Mutating a nanobody against UPF0122 protein MYPE4850

The nanobody covers a mostly helical surface of UPF0122 protein MYPE4850 from Malacoplasma, where hydrophobic side chains lie among acidic and polar ones. All structures and binding effects described here are computed, not measured.

Target sequence: MKELDLSQISLLIDFYGNLLTDKQLQNLIDYYFNDLSLSEIAANNNVSRTAIHDSIKKSKNELEQFENKLKFIYRFNLRKEIYKQIKDNNLLDQLLETEVEQLWKTK

Starting nanobody: EVQLVESGGGVVQPGGSLRLSCVASRIIFRLFTMAWYRQTPGNQRDWLATIGFVGRTSYADSVKGRFTVSRDNAKNTVYLQMNSLRPEDTALYYCRDMSWLYWGQGTLVTVSS

Modelled complex:
């Protein structure tokens, strides 16, 4: 159950996590990626377990709404299938370089 | 499908350093969150560090300040730089793809005098 949810949420975080506040994002990362319990996250942030649970639920819903509207994950999966058909290695390398997400690393 | 291959393990003295590598076979690596774990015999795998899509990193308290995770998306590679190694860091080290939940085979790190 949690692992199926993890695969889905991991892609949502990878594509849309930068649209969340730093606190929202860190709570998701701690819960889903860093093996922290709701109680451990709550203690680390000096808030109730319920507050962390509600934050995670809200953040997950926001990520799902971003994908419902923008379809970045869906469209990426379509491009991957097209890339597999490209035989020109130089062209493929150039296209793959556009997928390098340096723009999401704000400076 | 994803295939993950760790390397860089070995034997090192206390206080020494090692750099582990994890090469992913996926054609598009940059979009995945990756993590490092370690395991001693008879115990479950312990989370150590996570590196996200945009380079955001997190560390377990036991390694914070000593270990650094980084990535090179052009090479589909994630690194774990391990400094100030201690005997209790002796373990089998794994990388994990958090999007598809794949594990590598592991690379052994032994810290002994």
């Amino acid at each position: 159950m949690k692992e199926l949810d993890l695969s889905q949420i991991s892609l949502l975080i990878d594509f849309y996590g930068n649209l969340l506040t730093d606190k929202q994002l860190q709570n998701l990362i701690d819960y889903y990626f860093n093996d922290l319990s709701l109680s451990e996250i709550a203690a680390n942030n000096n808030v109730s377990r319920t507050a962390i649970h509600d934050s995670i639920k809200k953040s997950k819903n926001e990520l799902e709404q971003f994908e419902n509207k923008l379809k970045f994950i869906y469209r990426f999966n379509l491009r991957k299938e097209i890339y597999k058909q490209i035989k020109d290695n130089n062209l493929l390398d150039q296209l793959l370089e556009t997928e390098v997400e340096q723009l999401w690393k704000t400076k | 499908e994803v295939q993950l291959v760790e390397s860089g393990g070995g034997v090192v003295q206390p206080g020494g350093s090692l750099r582990l590598s994890c090469v992913a076979s996926r054609i598009i690596f940059r979009l995945f969150t990756m993590a490092w774990y370690r395991q001693t015999p008879g115990n479950q795998r312990d989370w150590l560090a996570t590196i996200g899509f945009v380079g955001r990193t997190s560390y377990a308290d036991s390694v914070k300040g000593r270990f650094t995770v980084s990535r090179d998306n052009a090479k589909n590679t994630v690194y774990l730089q391990m400094n100030s190694l201690r005997p209790e860091d002796t373990a089998l080290y794994y990388c994990r793809d958090m999007s598809w939940l794949y594990w590598g085979q592991g690379t052994l790190v032994t810290v002994s005098s």

Residues are numbered sequentially along each chain, without an antibody numbering scheme. Initially, the binder's CDR1 loop reaches target Leu11, Asp14, Phe76 and Leu96. CDR2 spans target Ile29, Asn34 and Trp104, while CDR3 meets target Leu6, Ser7 and Phe33. The starting design is the first running best.

1. The variant with glycine 55 to phenylalanine and threonine 57 to proline is predicted to gain binding strength over the running best. Neither original CDR2 residue has a steady contact. Phe55 now packs against target Ile13, Ile29 and Phe33, and Pro57 against target Trp104. Covering these hydrophobic groups plausibly outweighs the contacts lost by binder Phe53 and Val54. Both mutations are carried forward.

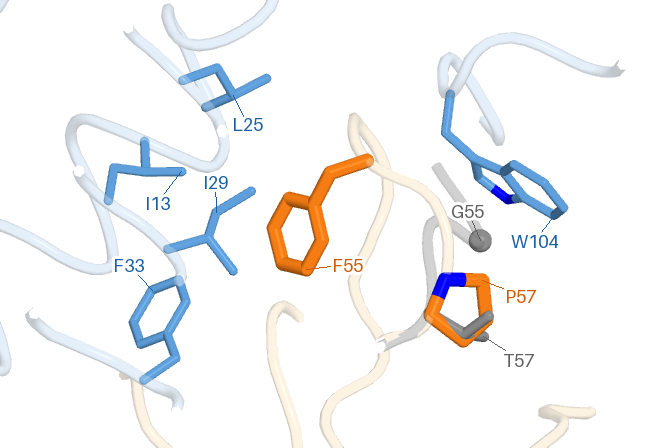
Glycine 55 to phenylalanine and threonine 57 to proline near target Ile13, Ile29, Phe33 and Trp104, with old side chains gray, new ones orange and target residues blue. Each close-up shows one of several predicted models, with close polar atoms joined by dashes; a bond that most other predictions lack is treated as absent in the text.

2. Phenylalanine 29 to isoleucine with arginine 56 to lysine is predicted to reduce affinity compared with the running best. In CDR1, position 29 loses its packing on target Leu96, and in CDR2, position 56 loses target Trp104. Either shorter side chain could be responsible, and neither is kept.

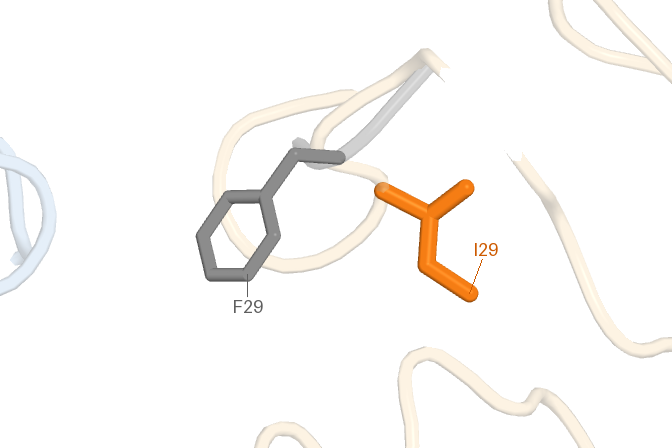
Phenylalanine 29 to isoleucine, with no target residue close enough to draw.

3. If phenylalanine 32 to tyrosine and arginine 96 to leucine were made, predicted binding would be severely compromised. The model cannot place this variant reliably. Binder Phe32 sits against target Leu11, Asp14, Phe15 and Phe76, a largely nonpolar site that may not accommodate a hydroxyl. Binder Arg96 only grazes target Leu6, but its replacement could also matter.

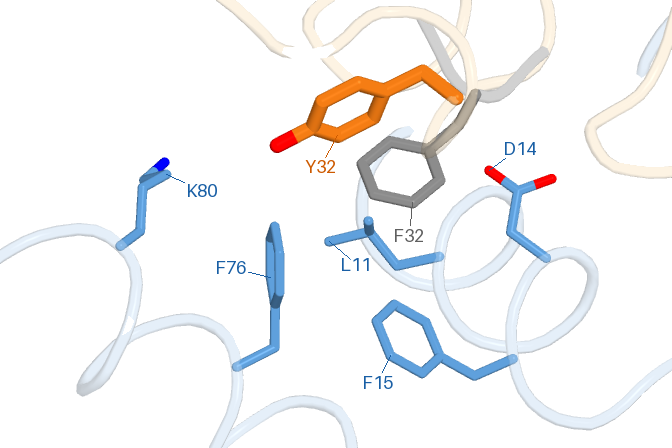
Phenylalanine 32 to tyrosine, overlaid on the earlier pose near target Leu11, Asp14, Phe15 and Phe76.

4. Phenylalanine 32 to lysine with phenylalanine 53 to methionine leaves a much weaker predicted binder. Lys32 gives up the ring's packing and merely brushes target Asp14. Met53 loses packing on target Val100 and the backbone hydrogen bonds to target Leu103 and Trp104. Both sites loosen, so the cost cannot be assigned to one.

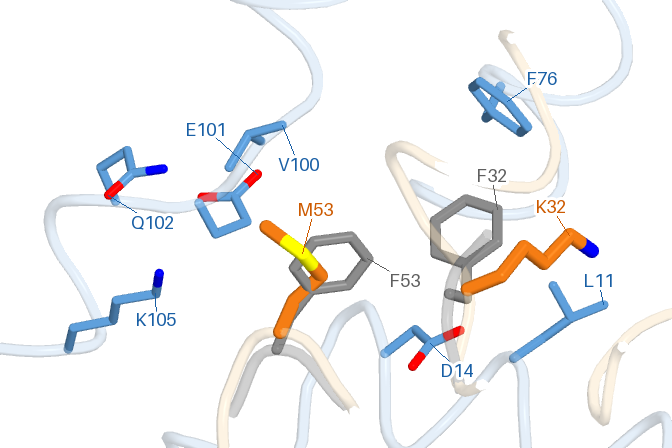
Phenylalanine 32 to lysine and phenylalanine 53 to methionine near target Leu11, Asp14, Phe76 and Val100.

5. Arginine 30 to glycine with methionine 98 to phenylalanine is a predicted improvement on the running best. Phe98 in CDR3 keeps methionine's packing on target Leu6 and Phe33, though the backbone hydrogen bond to target Ser10 goes. Gly30 gives up target Leu96 and Val100, while neighbouring binder Phe29 gains target Lys80. A better-fitting ring or a more flexible CDR1 might explain the gain. Both mutations are carried forward.

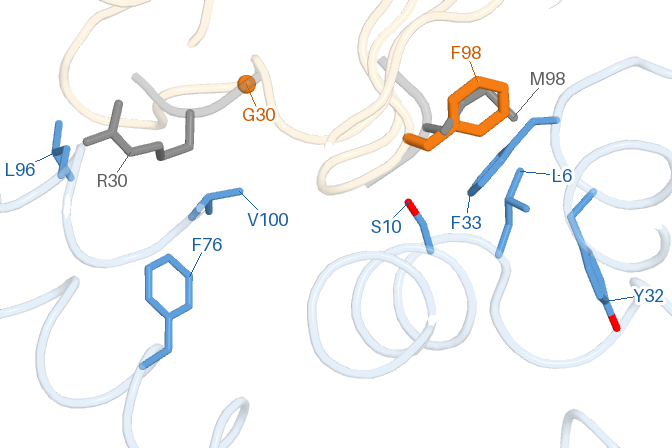
Methionine 98 to phenylalanine and arginine 30 to glycine near target Leu6, Phe33, Leu96 and Val100.

6. With phenylalanine 55 to glycine and leucine 101 to glycine, predicted binding goes down sharply. Position 55 loses its packing on target Ile29 and Phe33 and its backbone hydrogen bond to target Trp104. Position 101 in CDR3 lets go of target Leu6 and Ser7. Glycine has no side chain to cover either patch, which probably explains the drop.

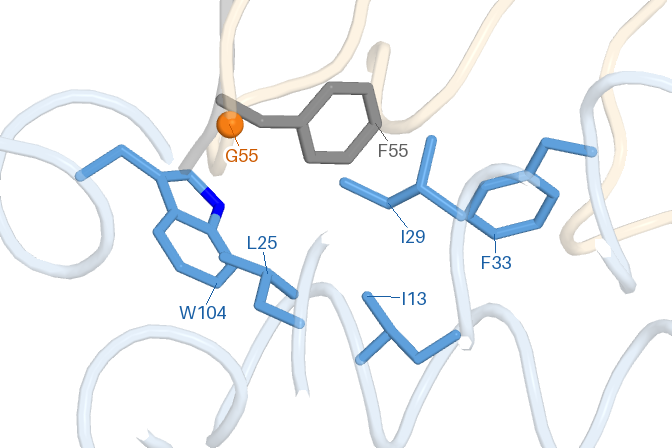
Phenylalanine 55 to glycine near target Ile13, Ile29, Phe33 and Trp104.

7. The modelled interaction of the variant with arginine 26 to tryptophan and phenylalanine 55 to arginine loses strength against the running best. Trp26 gives an idle CDR1 position a contact with target Lys84. Arg55 hydrogen-bonds to target Gln26 and still reaches target Ile29, but loses target Phe33 and Trp104 as the binder shifts. The new contacts apparently cannot replace the ring.

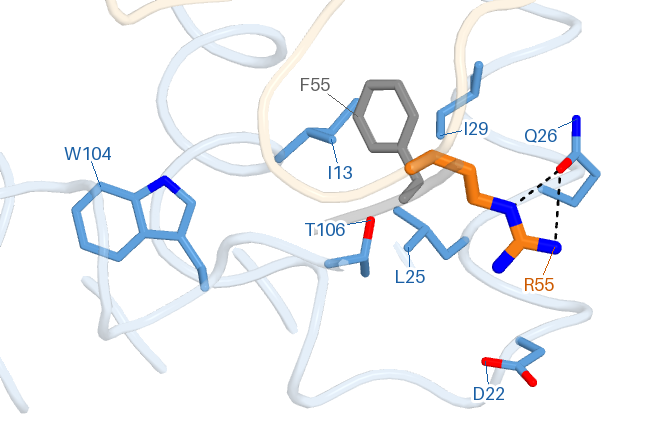
Phenylalanine 55 to arginine near target Gln26, Ile29 and Trp104.

8. Phenylalanine 53 to tryptophan with phenylalanine 55 to glutamine is predicted to reduce affinity greatly. Trp53 packs on target Asp14 and Trp104, abandoning target Val100, Glu101 and Gln102 and the backbone bond to target Leu103. Polar Gln55 leaves target Ile29 and Phe33 and hardly reaches Trp104. Extra bulk and lost hydrophobicity may both unsettle CDR2.

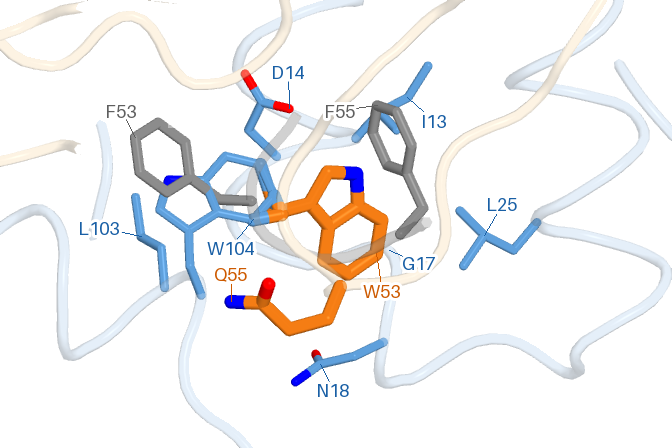
Phenylalanine 53 to tryptophan and phenylalanine 55 to glutamine near target Ile13, Asp14, Leu103 and Trp104.

9. If phenylalanine 29 to isoleucine and phenylalanine 55 to isoleucine were made, modelled binding would suffer badly. Binder Ile29 retains target Phe76 but loses Lys80 and Leu96. Binder Ile55 still packs on target Ile29 and Phe33, without the backbone bond to Trp104. Both remain hydrophobic, so shape or reach seems to matter at one or both sites.

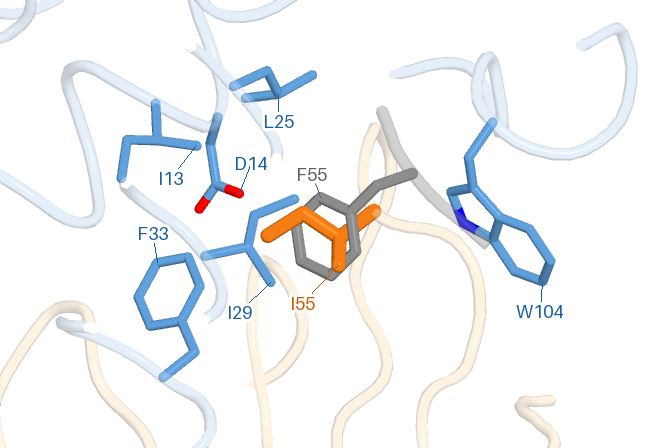
Phenylalanine 55 to isoleucine near target Ile29, Phe33 and Trp104.

10. Threonine 33 to tyrosine with tryptophan 100 to serine leaves the binder far weaker in the prediction. Binder Thr33 hydrogen-bonds to target Asp14 and packs on target Phe33, whereas tyrosine only packs on Asp14, and the binder moves. Ser100 loses faint contacts with target Ser7 and Lys80. Crowding at position 33 is a plausible cause, though it is not tested alone.

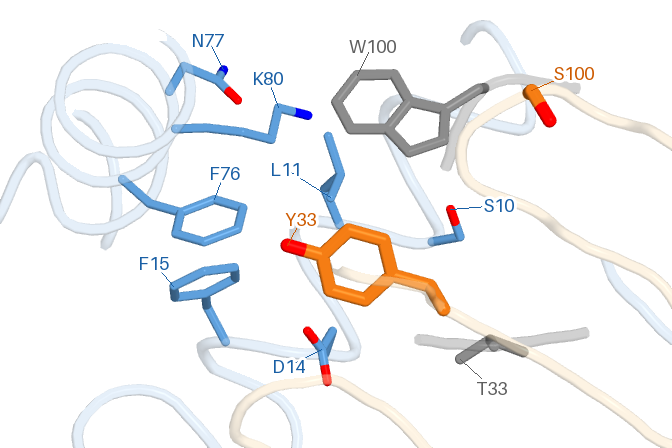
Threonine 33 to tyrosine and tryptophan 100 to serine near target Ser10, Asp14, Phe76 and Lys80.

11. Phenylalanine 32 to aspartate with phenylalanine 55 to glycine is a large predicted regression from the running best. In a shifted pose, Asp32 keeps target Leu11 and forms a salt bridge with target Lys80, but loses Asp14 and Phe76. Gly55 again vacates target Ile29 and Phe33. The charge pair seems poor compensation for removing the rings.

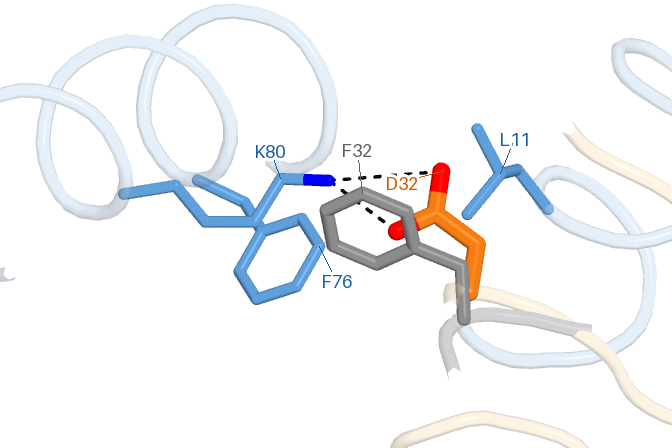
Phenylalanine 32 to aspartate, with the old binder overlaid on the new pose, near target Leu11, Phe76 and Lys80.

12. With arginine 26 to leucine and phenylalanine 29 to tryptophan, predicted binding stays about the same. Position 26 has no steady contact either way, and Trp29 loses phenylalanine's packing on target Phe76, Lys80 and Leu96. The contacts do not explain the tie, which suggests that this packing is not essential. The running best stays.

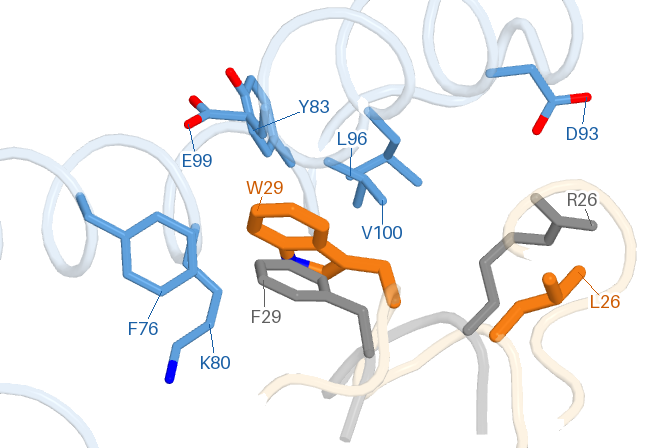
Phenylalanine 29 to tryptophan and arginine 26 to leucine near target Phe76, Lys80 and Leu96.

13. The variant with arginine 26 to proline and threonine 50 to tryptophan is expected to lose much of the running best's strength. Position 26 remains out of contact. In CDR2, Thr50 hydrogen-bonds to target Asn34 and the backbone of target Phe33. Trp50 trades those bonds for packing on target Ile13 and Asp14, and its bulk probably drives the accompanying shift, which costs binder Phe32 and Thr33 their hold on Asp14.

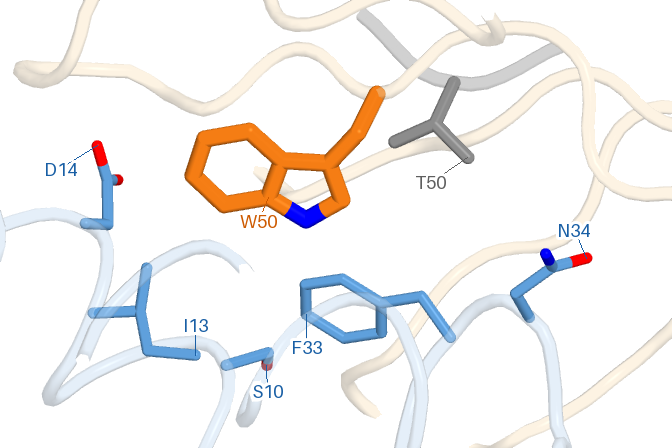
Threonine 50 to tryptophan near target Ile13, Asp14, Phe33 and Asn34.

14. Phenylalanine 53 to isoleucine with arginine 56 to lysine is predicted to enhance affinity over the running best. Ile53 packs on target Asp14 and Val100, and its backbone bonds to target Trp104 as well as Leu103. Lys56 packs on Trp104, which arginine only brushes in this design, and binder Asn73 gains a hydrogen bond to the backbone of target Val100. The compact isoleucine may let the backbones pair more closely. Lys56 also appears in round 2, so its value may depend on context. Both mutations are carried forward.

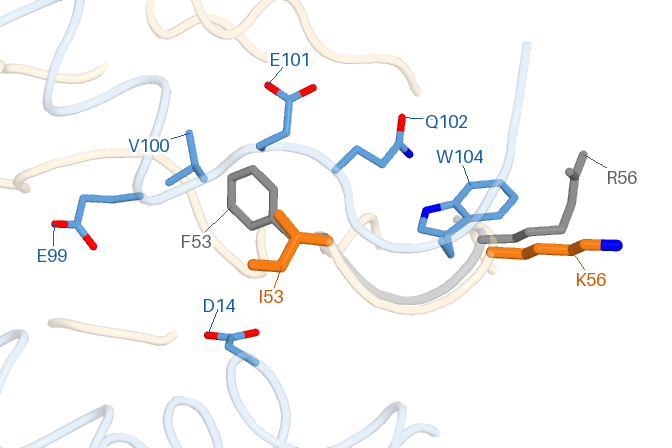
Phenylalanine 53 to isoleucine and arginine 56 to lysine near target Asp14, Val100 and Trp104.

15. If phenylalanine 29 to histidine and phenylalanine 98 to tryptophan were made, predicted binding would be heavily compromised. His29 loses packing on target Lys80, Tyr83, Lys84 and Leu96. Trp98 keeps target Leu6 and Phe33, yet binder Thr50 and Ile53 each lose a hydrogen bond to the target's backbone. The larger ring may disturb the fit, although histidine could share the cost.

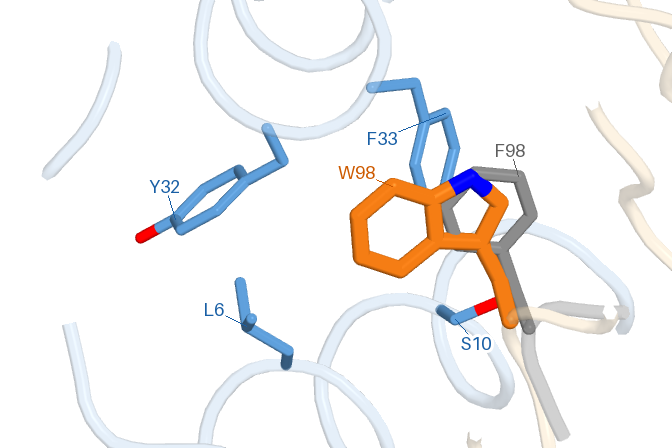
Phenylalanine 98 to tryptophan near target Leu6, Ser10, Tyr32 and Phe33.

16. Glycine 30 to aspartate with phenylalanine 98 to alanine leaves a far weaker predicted binder, with no dependable placement on the target. Alanine is probably too small to cover target Leu6 and Phe33. Aspartate also brings charge to a position that skims target Leu96 and Val100.

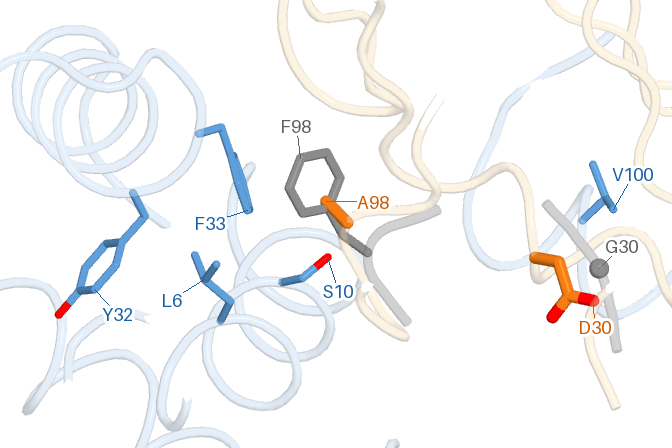
Phenylalanine 98 to alanine and glycine 30 to aspartate near target Leu6, Phe33 and Val100.

17. Leucine 31 to tyrosine with arginine 96 to threonine is a steep predicted regression, and the model settles on no trustworthy arrangement. Binder Leu31 and Arg96 only graze target Val100 and Leu6, respectively, so contacts do not explain this. As round 3 also replaces Arg96, that residue may support the binder's own loops.

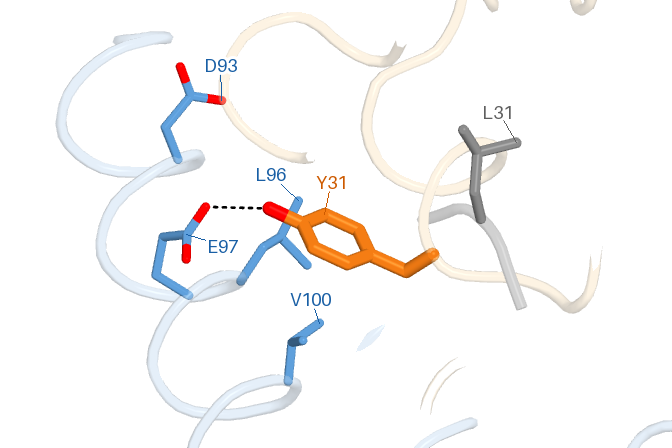
Leucine 31 to tyrosine near target Asp93, Leu96, Glu97 and Val100.

18. With arginine 26 to lysine and isoleucine 53 to threonine, predicted binding goes down. In the running best, Arg26 now packs on target Asn89 and Leu92 and forms a salt bridge with target Asp93, all of which lysine loses. Thr53 hydrogen-bonds to target Asp14 but gives up Val100 and the backbone bond to Trp104. Similar charge and similar branching apparently do not suffice together.

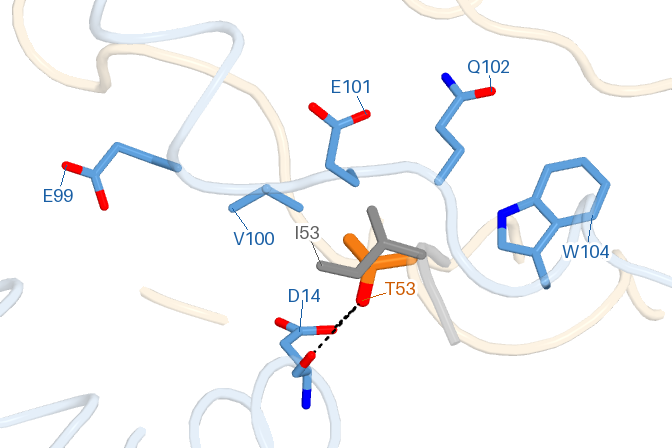
Isoleucine 53 to threonine near target Asp14, Val100 and Trp104.

19. The computed interaction of the variant with lysine 56 to leucine and serine 58 to lysine loses a great deal of strength. Leu56 leaves target Trp104 for Asp14, while Lys58 exchanges serine's hydrogen bond with target Asn34 for packing on target Ile29. The binder shifts and Arg26 loses its salt bridge, suggesting that the original pair helps position CDR2.

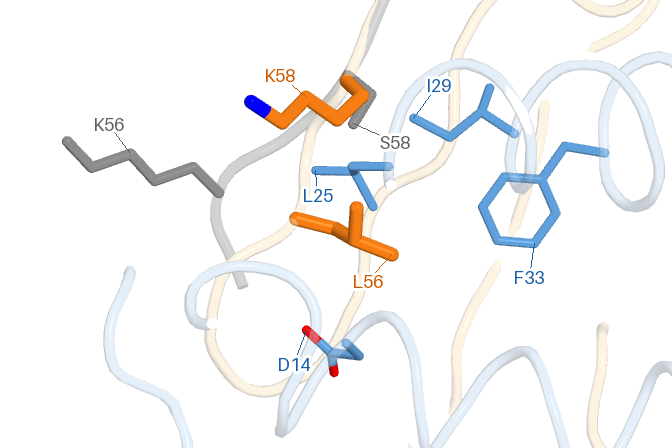
Lysine 56 to leucine and serine 58 to lysine, with the old binder overlaid on the new pose, near target Asp14, Ile29 and Phe33.

The best design overall comes from round 14 and carries Gly30, Ile53, Phe55, Lys56, Pro57 and Phe98. It is predicted to bind far better than the start, with a confidently modelled interface.

Final nanobody: EVQLVESGGGVVQPGGSLRLSCVASRIIFGLFTMAWYRQTPGNQRDWLATIGIVFKPSYADSVKGRFTVSRDNAKNTVYLQMNSLRPEDTALYYCRDFSWLYWGQGTLVTVSS

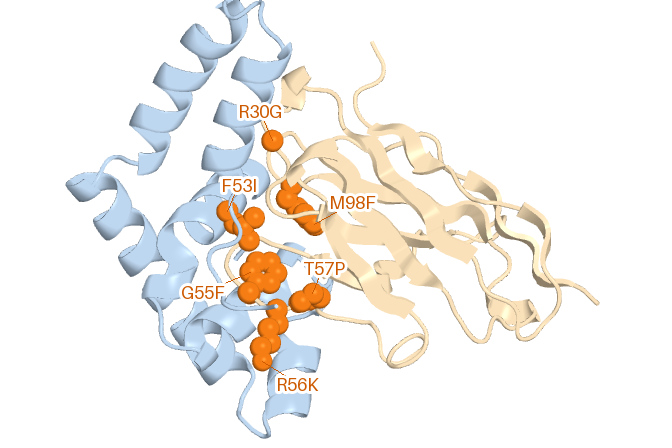
The final complex, with the target pale blue, the binder pale orange and side chains that differ from the start as orange spheres.

Although mutations are tested only in pairs, the predictions favor phenylalanine at three binder positions: 32 against target Asp14, Phe15 and Phe76, 55 against target Ile29 and Phe33, and 98 against target Leu6 and Phe33. They favor compact, hydrophobic Ile53, whose backbone pairs with target Leu103 and Trp104, and Lys56 and Pro57 resting on that tryptophan. Small hydroxyl side chains suit the polar sites, with binder Thr33 bonding to target Asp14, and binder Thr50 and Ser58 to target Asn34. Binder Arg26 and Phe29 add contacts that appear less essential.

The predictions argue against bulky residues at binder positions 33, 50 and 58, polar or very small replacements for the three central rings, and replacing binder Arg96. A new salt bridge or hydrogen bond is unlikely to help if it costs the packing and backbone bonds that hold the binder in place.